A lone phenylalanine, set in a loop beside two leucines, is the only aromatic residue at this binding site on a UspA-family nucleotide-binding protein from Halobacteria. Every structure and binding outcome here is predicted rather than measured.

Target sequence: MYNVLMPIDSDEERAMGQARAVSELPDARDQITVTLLHVFDDESVAENTSPTQITAGRNVQEWFRGRGIAVETMSTSGDPASEILDAASRIGADQIVLGGRKRSPLGSLLFGSVSQAVTLDAAIPVTITGGLKQRSQPTHRCPSCGEEYYDDPGTEIATCRSCGGSKVEPVDA

Starting minibinder, 67 residues: SLKDIFENFLVDNAGEKEPKNYEFSLVDPDTGEELSALLSARMVFRLYKKVMREAPGPYYTITVLKR

Structure prediction before any mutation:
Amino acid sequence: MYNVLMPIDSDEERAMGQARAVSELPDARDQITVTLLHVFDDESVAENTSPTQITAGRNVQEWFRGRGIAVETMSTSGDPASEILDAASRIGADQIVLGGRKRSPLGSLLFGSVSQAVTLDAAIPVTITGGLKQRSQPTHRCPSCGEEYYDDPGTEIATCRSCGGSKVEPVDA
Amino acid sequence: SLKDIFENFLVDNAGEKEPKNYEFSLVDPDTGEELSALLSARMVFRLYKKVMREAPGPYYTITVLKR
């Protein structure tokens, strides 16, 4: 069994990006358990609140359930980087999957202090899903199964990666 | 391409003198191609920023392992 620690906050898009990355790991359905972690500000809140009581946590739990990926929850309090590293040790995590941070006021993507500390100090692989390019709409869609692509608009995609259908069509061509 | 970004970064940073203790890997979600290198701590963050700024595709994940 492969144990993934997935620390989340309240940002729904960030959490979903983490969930997508976990779902793409080999043999995810049969061999992966995800521990959703949230580090609360207050110890009392942590003792009485599950990460799935946060909308982002509930959304990713539903995402994983639909894919047959087992989900466990953990609530802690304190310094986020320390708590993430401690949680990974406690559950025997095999991998940590982190979300990204918002762009800085100067428009550059910043590698946040929590993500930096976890990435440099962890003894296990750390995957970072932040900094995804934003595209509001797909560039291509498969007419047979509806699979969506986020590529260059002029790219030809001859065969659907999902269903094997012929000629994936541009959306706004 | 993602491979060009990766290879150009390695060439541009070939003079790095700090210990290369981190295995940095990146998988192209469309092709499955894995790109990896041993990097120093500051190279990890420089390459991360370069990939997120310059890569043409919509979604990339980066995995870092301390050696």

The binder's second helix lies against that phenylalanine, target F111, and against L120 on a target helix. Its third strand pairs with the target strand carrying V126 and I128. Each trial changes the incumbent, meaning the best binder so far, and is compared with it.

## Trial 1: Y48N

Binder Y48, on the second helix, rests against target L109, F111 and I128. Does Y48N compromise binding?

Yes, predicted binding suffers severely. The variant cannot be placed reliably on the target, so its contacts are unknown. Asparagine's polar amide probably suits this hydrophobic patch poorly.

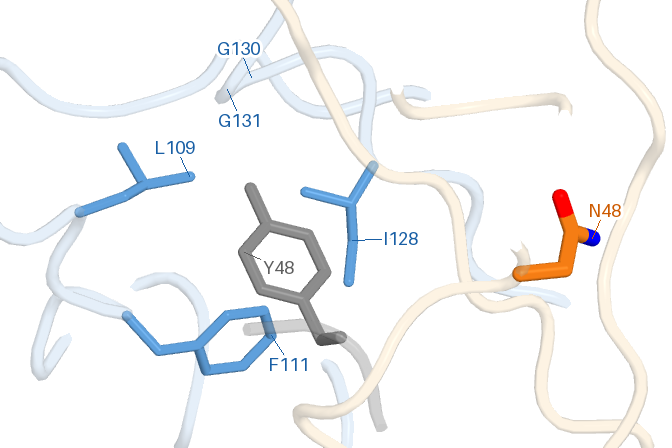
Y48N is overlaid on the earlier pose near target L109, F111 and I128, with the old side chain gray, the new one orange and target residues blue. Dashes in these pictures mark polar contacts in a single prediction; the text goes by what most predictions agree on, which may be fewer bonds.

## Trial 2: Y48K

With lysine replacing the same tyrosine beside target L109, F111 and I128, does the Y48K variant gain or lose affinity?

It loses predicted affinity. In a shifted pose, K48 still meets target I128 and hydrogen-bonds to S115 and Q116, while binder V44 replaces F45 against target L120. The new bonds apparently do not repay the cost of bringing a charge to a greasy surface.

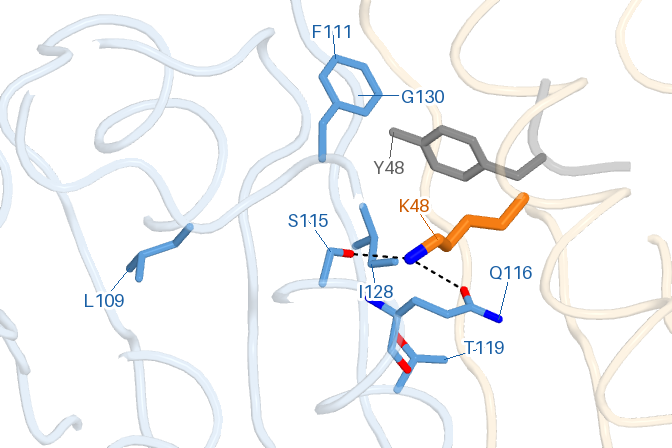
Y48K is shown with target F111, S115, Q116 and I128.

## Trial 3: P29R/F45V

Binder P29, in a loop, has no lasting target contact, while F45 on the second helix touches target F111, Q116 and L120. Would P29R/F45V be a stronger or a weaker candidate?

Much stronger, the prediction suggests, and it becomes the incumbent. R29 forms a salt bridge with target E24, V45 keeps only target Q116, and binder V44 now reaches target L120. Charge pairing and a less crowded helix face may both help, but their contributions cannot be separated.

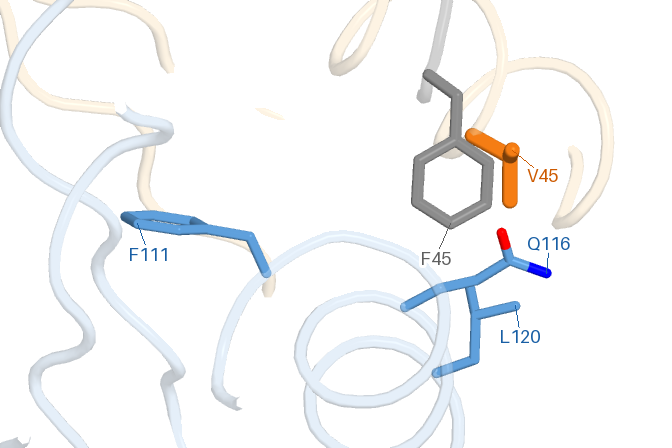
F45V is shown with target F111, Q116 and L120.

## Trial 4: M52Y

In this incumbent, M52 on the second helix only grazes target R101 and G130. Does M52Y compromise binding?

No, it is predicted to match the incumbent, which stays. Y52 lies against target R101 and hydrogen-bonds to the backbone of R101 and K102. Such bonds may do little more than replace bonds to water.

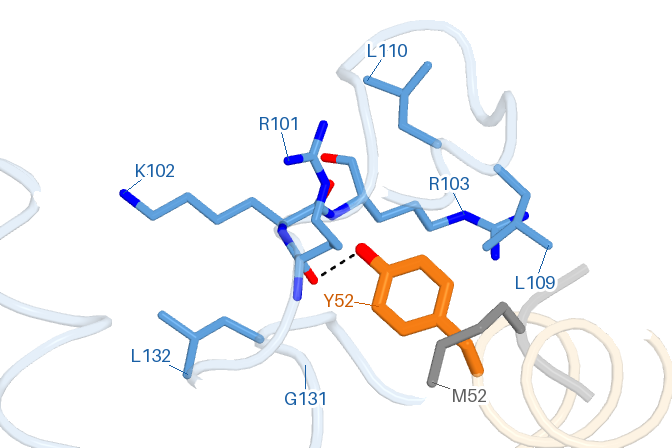
M52Y is shown with target R101, K102 and R103.

## Trial 5: Y22N

Binder Y22, on the first strand, presses against target L120 and hydrogen-bonds to its backbone. Does the Y22N variant gain or lose affinity?

It loses a great deal of computed affinity. N22 holds no stable contact, and the binder shifts, bringing its F24 onto target L120 and its R29 onto target L25 and T127. Asparagine is probably too short to supply tyrosine's combination of packing and hydrogen bonding.

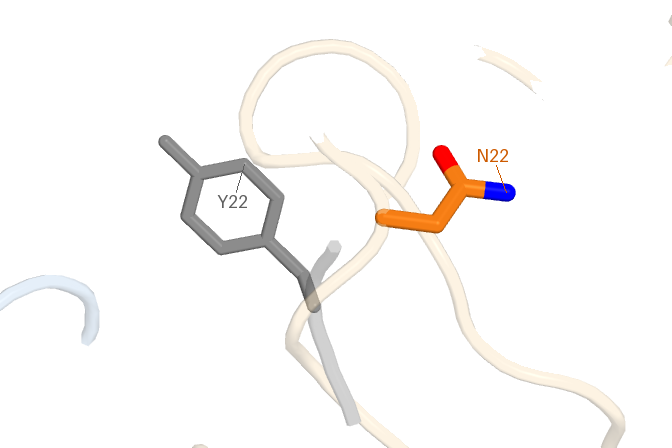
Y22N is shown with the old binder overlaid on the new pose and no target residue near enough to draw.

## Trial 6: P58K

Binder P58, in the loop before the third strand, skims target G130, G131, K133 and R135. Would P58K make a stronger or a weaker candidate?

Stronger, by prediction, and the change is carried forward. The pose shifts, yet K58 only brushes target G130 and G131, so its contacts do not explain the gain.

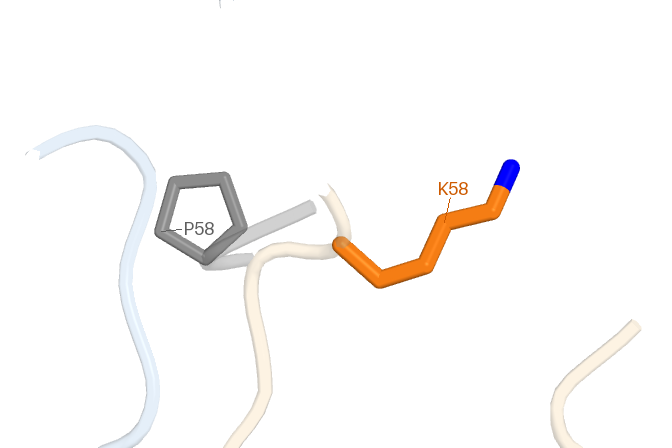
P58K is shown with the old binder overlaid on the new pose, too far from any target residue for one to be drawn.

## Trial 7: Y48T/M52K

Binder Y48 now sits against target F111 and I128, while M52 touches target L110 and hydrogen-bonds through its backbone to target R103. Does Y48T/M52K compromise binding?

Yes, modelled binding falls sharply. T48 makes only faint contact with target I128, and K52 with target F111 and I128. Lost hydrophobic packing is a plausible cause, though this trial alone cannot assign it to either change.

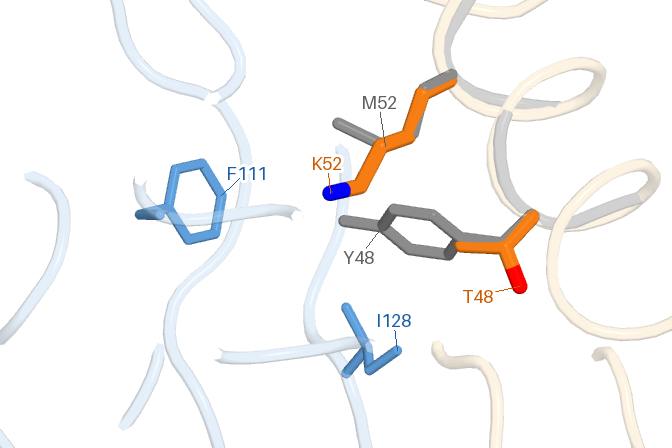
Y48T/M52K is shown near target F111 and I128, with the old binder overlaid on the new pose.

## Trial 8: A55D

Binder A55, in a loop, lightly touches target R103. Does the A55D variant gain or lose affinity?

Neither; predicted affinity is conserved, and alanine stays. D55 finds no steady partner, and binder V45 loses contact with target F111. The aspartate probably faces water, where its charge matters little.

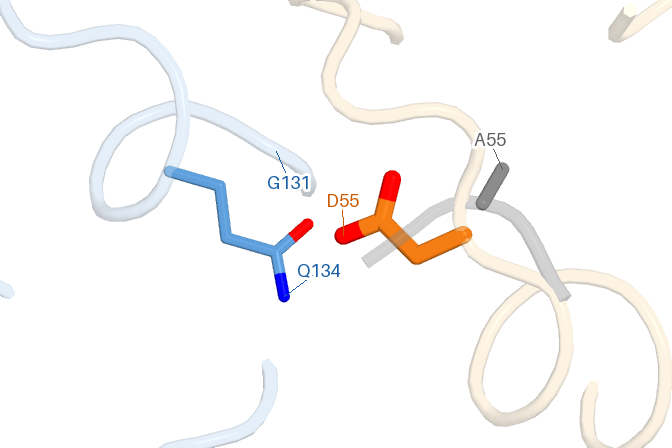
A55D is shown near target G131 and Q134, with the old binder overlaid on the new pose.

## Trial 9: V45Y/K66Y

Binder V45 nestles against target F111 and Q116, and K66 on the third strand grazes target L120 and A122. Would V45Y/K66Y be a stronger or a weaker candidate?

Far weaker, as modelled. Y45 keeps only target Q116, Y66 skims target A122, and binder Y48 and K49 both lose target F111. A bulky ring at 45 may push the helix away from that phenylalanine, although K66Y could contribute.

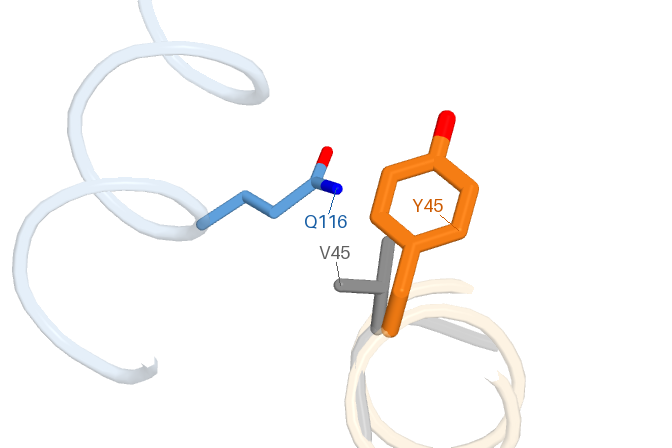
V45Y is shown beside target Q116, with the old binder overlaid on the new pose.

## Trial 10: Y48F/K58N

Binder Y48 contacts target F111 and I128, while K58 brushes target G130 and G131. Does Y48F/K58N compromise binding?

No, computed binding matches the incumbent's, and neither change is kept. Both new residues retain those contacts, and binder M52 gains target F111. The tyrosine hydroxyl appears dispensable.

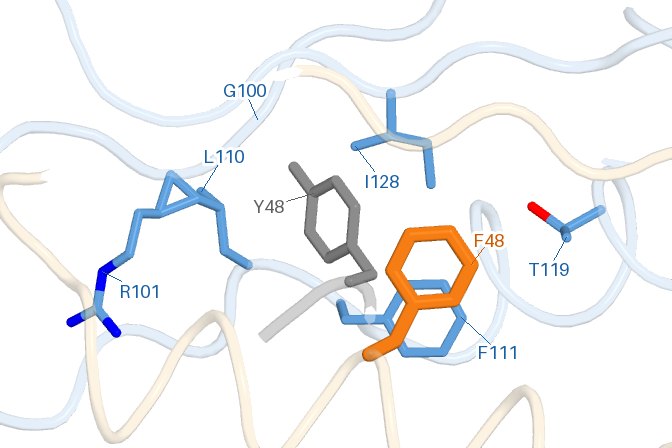
Y48F is shown with target L110, F111 and I128.

## Trial 11: V64L

Binder V64, on the third strand, sits against target T119 and shares a backbone hydrogen bond with target V126. Does the V64L variant gain or lose affinity?

It loses heavily in predicted affinity. L64 keeps both contacts, but binder V44 parts from target L120. Leucine branches farther from the backbone than valine, a shape that may fit poorly here and disturb the neighboring helix.

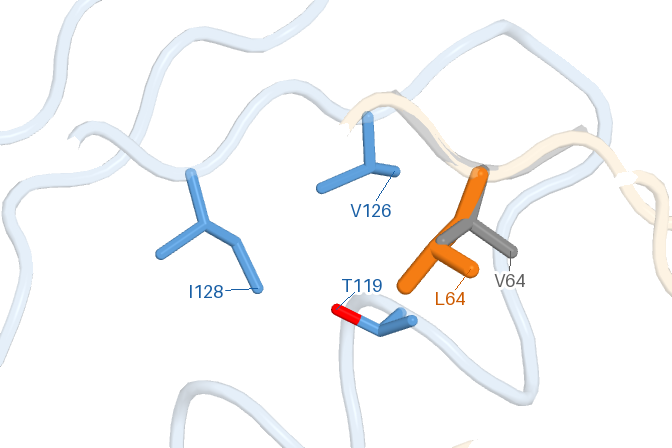
V64L is shown with target T119, V126 and I128.

## Trial 12: P56V/V64I

Binder P56, in a loop, leans on target R103, and V64 meets target T119 and V126. Would P56V/V64I be a stronger or a weaker candidate?

Neither; it is modelled as equivalent, so the incumbent stands. Both positions keep their contacts. Isoleucine weighs the same as leucine but branches at the beta carbon like valine, suggesting that shape matters more than size at 64.

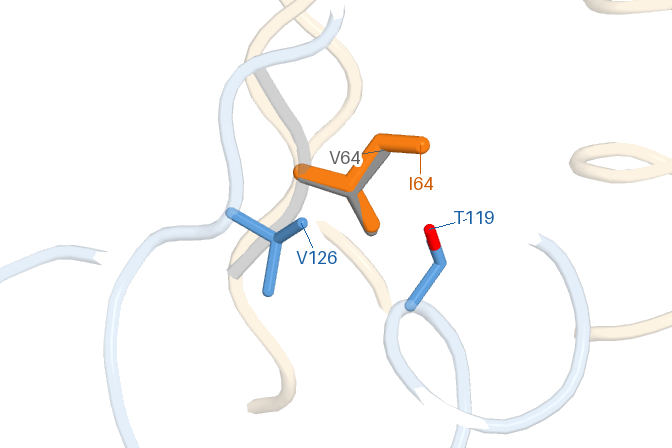
V64I is shown with target T119 and V126.

## Trial 13: A41K/I62K

Binder A41, on the second helix, touches target L120, and I62 on the third strand pairs its backbone with target I128. Does A41K/I62K compromise binding?

Yes, drastically in the prediction, which yields no dependable arrangement of the complex. Either lysine could force a long, charged side chain into a close, nonpolar space, but neither is tested alone.

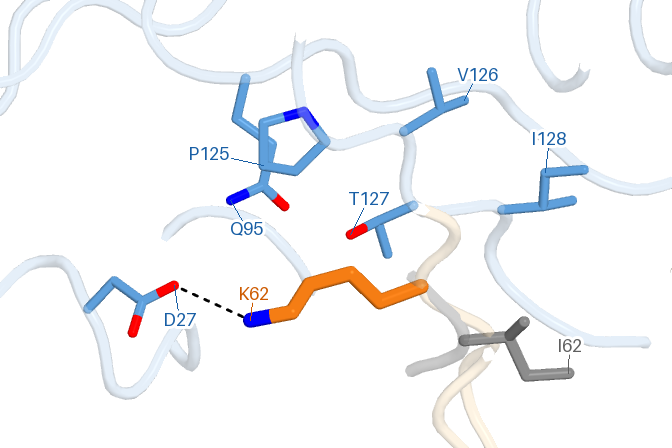
I62K is shown with target V126, T127 and I128.

## Trial 14: M52I

Binder M52 touches target L110 and bonds through its backbone to target R103. Does the M52I variant gain or lose affinity?

Neither; expected affinity holds, and methionine stays. I52 trades those contacts for packing against target R101. This part of the target seems able to accommodate different large, uncharged side chains.

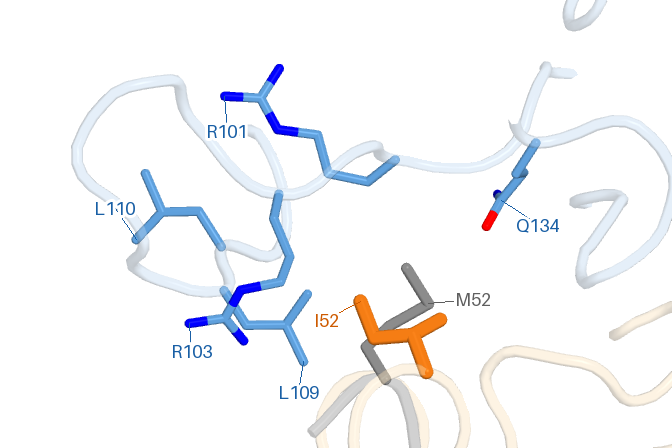
M52I is shown with target R101, R103 and L110.

## Trial 15: V44G/L65H

Binder V44, on the second helix, meets target L120, while L65 on the third strand covers target I124 and P125. Would V44G/L65H be a stronger or a weaker candidate?

Much weaker, according to the prediction. G44 has no lasting contact, H65 keeps only target P125, and binder V45 loses target F111. Glycine removes a packing side chain and tends to destabilize helices, a likely cause, though histidine may share the blame.

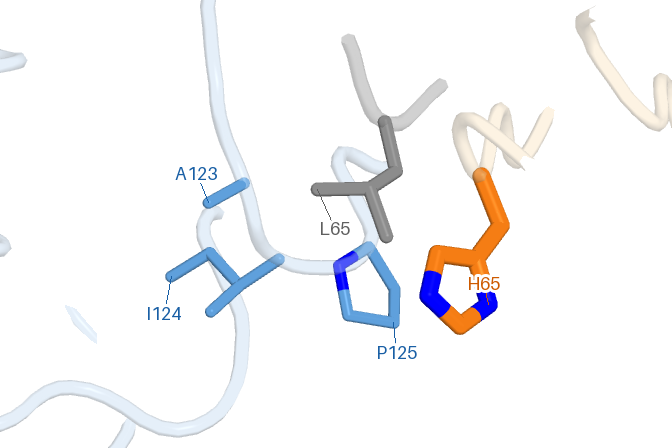
L65H is shown with target A123, I124 and P125.

## Trial 16: P56D/L65Q

Binder P56 rests on target R103, and L65 on target I124 and P125. Does P56D/L65Q compromise binding?

No, modelled binding is level, and the incumbent remains. D56 forms a salt bridge with target R101, while Q65 touches only target P125. Either the lost contact with target I124 matters little, which would point toward V44G in the previous trial, or the salt bridge compensates.

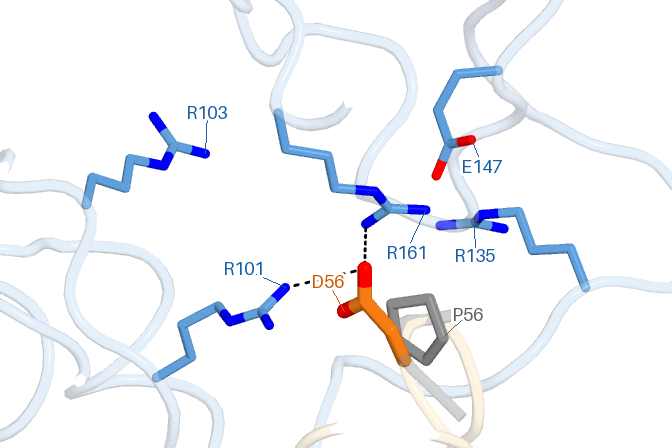
P56D is shown with target R101, R103 and R135.

## Trial 17: K58T/Y60N

Binder K58 skims target G130 and G131, while Y60 on the third strand lies against G130 and pairs with its backbone. Does the K58T/Y60N variant gain or lose affinity?

Neither; computed affinity is conserved, and the changes are set aside. T58 has no steady contact, but N60 keeps the backbone bond. As the pose shifts, binder Y59 meets target T129 and G130 and hydrogen-bonds to the T129 backbone, while binder R29 loses its salt bridge to target E24. These gains and losses may cancel.

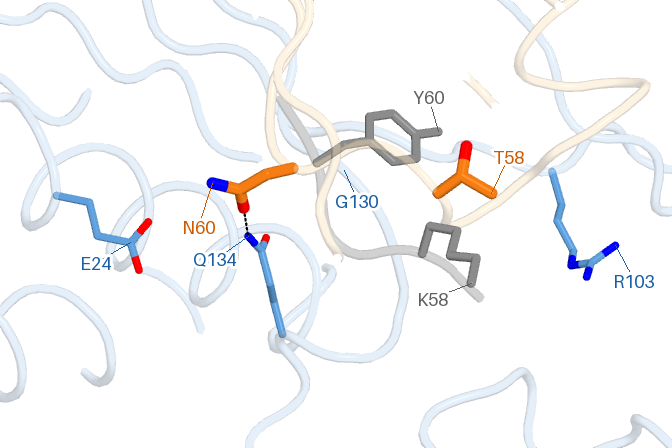
K58T/Y60N is shown with target E24, R103, G130 and Q134.

## Trial 18: Y48T

Binder Y48 still lies against target F111 and I128. Would Y48T alone make a stronger or a weaker candidate?

Stronger, the prediction indicates, and it becomes the incumbent. T48 keeps target F111, which binder M52 now also reaches. Threonine may make room for methionine while offering a methyl group that asparagine lacks, though Y48N is tested in a different background. Trial 7 differs from this variant only by M52K, which ties its large predicted loss to that lysine, at least alongside T48.

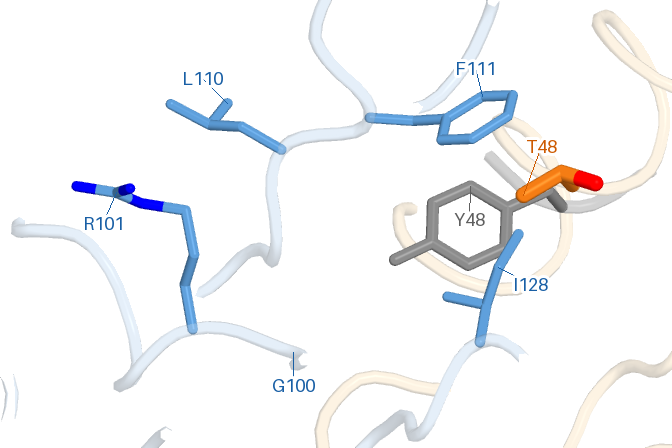
Y48T is shown with target L110, F111 and I128.

## Trial 19: V45L/K58F

Binder V45 contacts target F111 and Q116, and K58 grazes target G130 and G131. Does V45L/K58F compromise binding?

No, it is predicted to match the incumbent, which is retained. L45 keeps both contacts and adds target L120, while F58 only brushes target G131 and Q134. Position 45 appears to tolerate a somewhat larger aliphatic side chain.

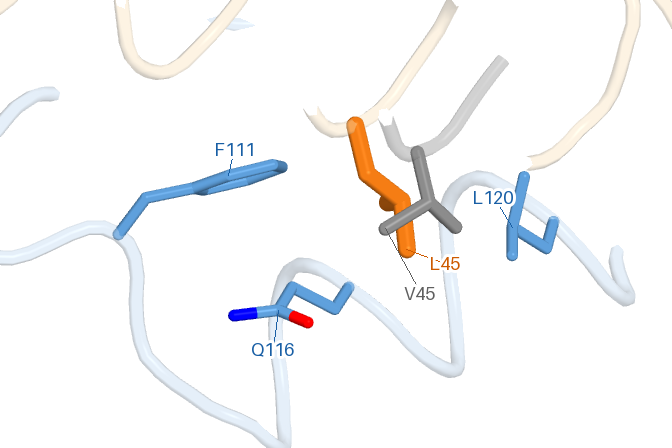
V45L is shown with target F111, Q116 and L120.

## What the target wants

The best design overall comes from trial 18. It carries P29R/F45V/Y48T/P58K, has a confidently modelled interface and is predicted to bind far better than the start.

Its sequence: SLKDIFENFLVDNAGEKEPKNYEFSLVDRDTGEELSALLSARMVVRLTKKVMREAPGKYYTITVLKR

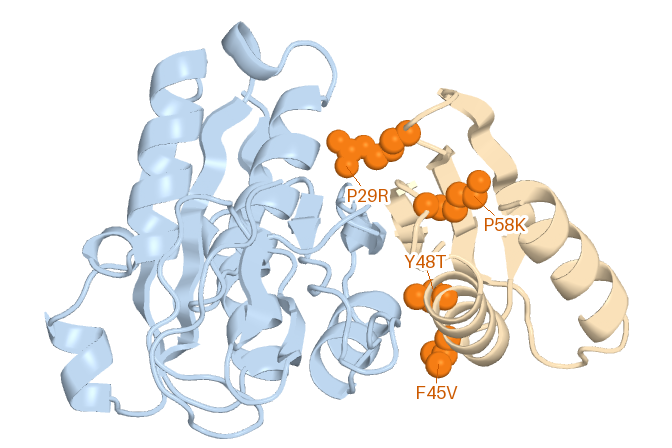
The whole final complex shows the target in pale blue and the binder in pale orange, with side chains that differ from the start as orange spheres.

The predictions favor a binder strand whose backbone, at positions 60, 62 and 64, pairs with target G130, I128 and V126. A beta-branched valine or isoleucine at 64 suits target T119. Around target L120, they favor binder Y22, with its ring and hydrogen bond, together with the compact, nonpolar A41 and V44.

Facing target F111, the preferred binder helix has valine or leucine at 45, threonine ahead of an aromatic ring at 48, and a large, uncharged residue such as methionine at 52. Binder R29 can pair with target E24, although its separate value is untested. Binder loop positions 55, 56 and 58 tolerate variety, with lysine preferred to proline at 58.

The predictions disfavor asparagine at binder positions 22 and 48, lysine at 48 or 52, and leucine at 64. They also argue against V45Y/K66Y, A41K/I62K and V44G/L65H. Each is tested only as a pair, but together they suggest keeping added bulk, charge and glycine out of the closely packed center of the interface.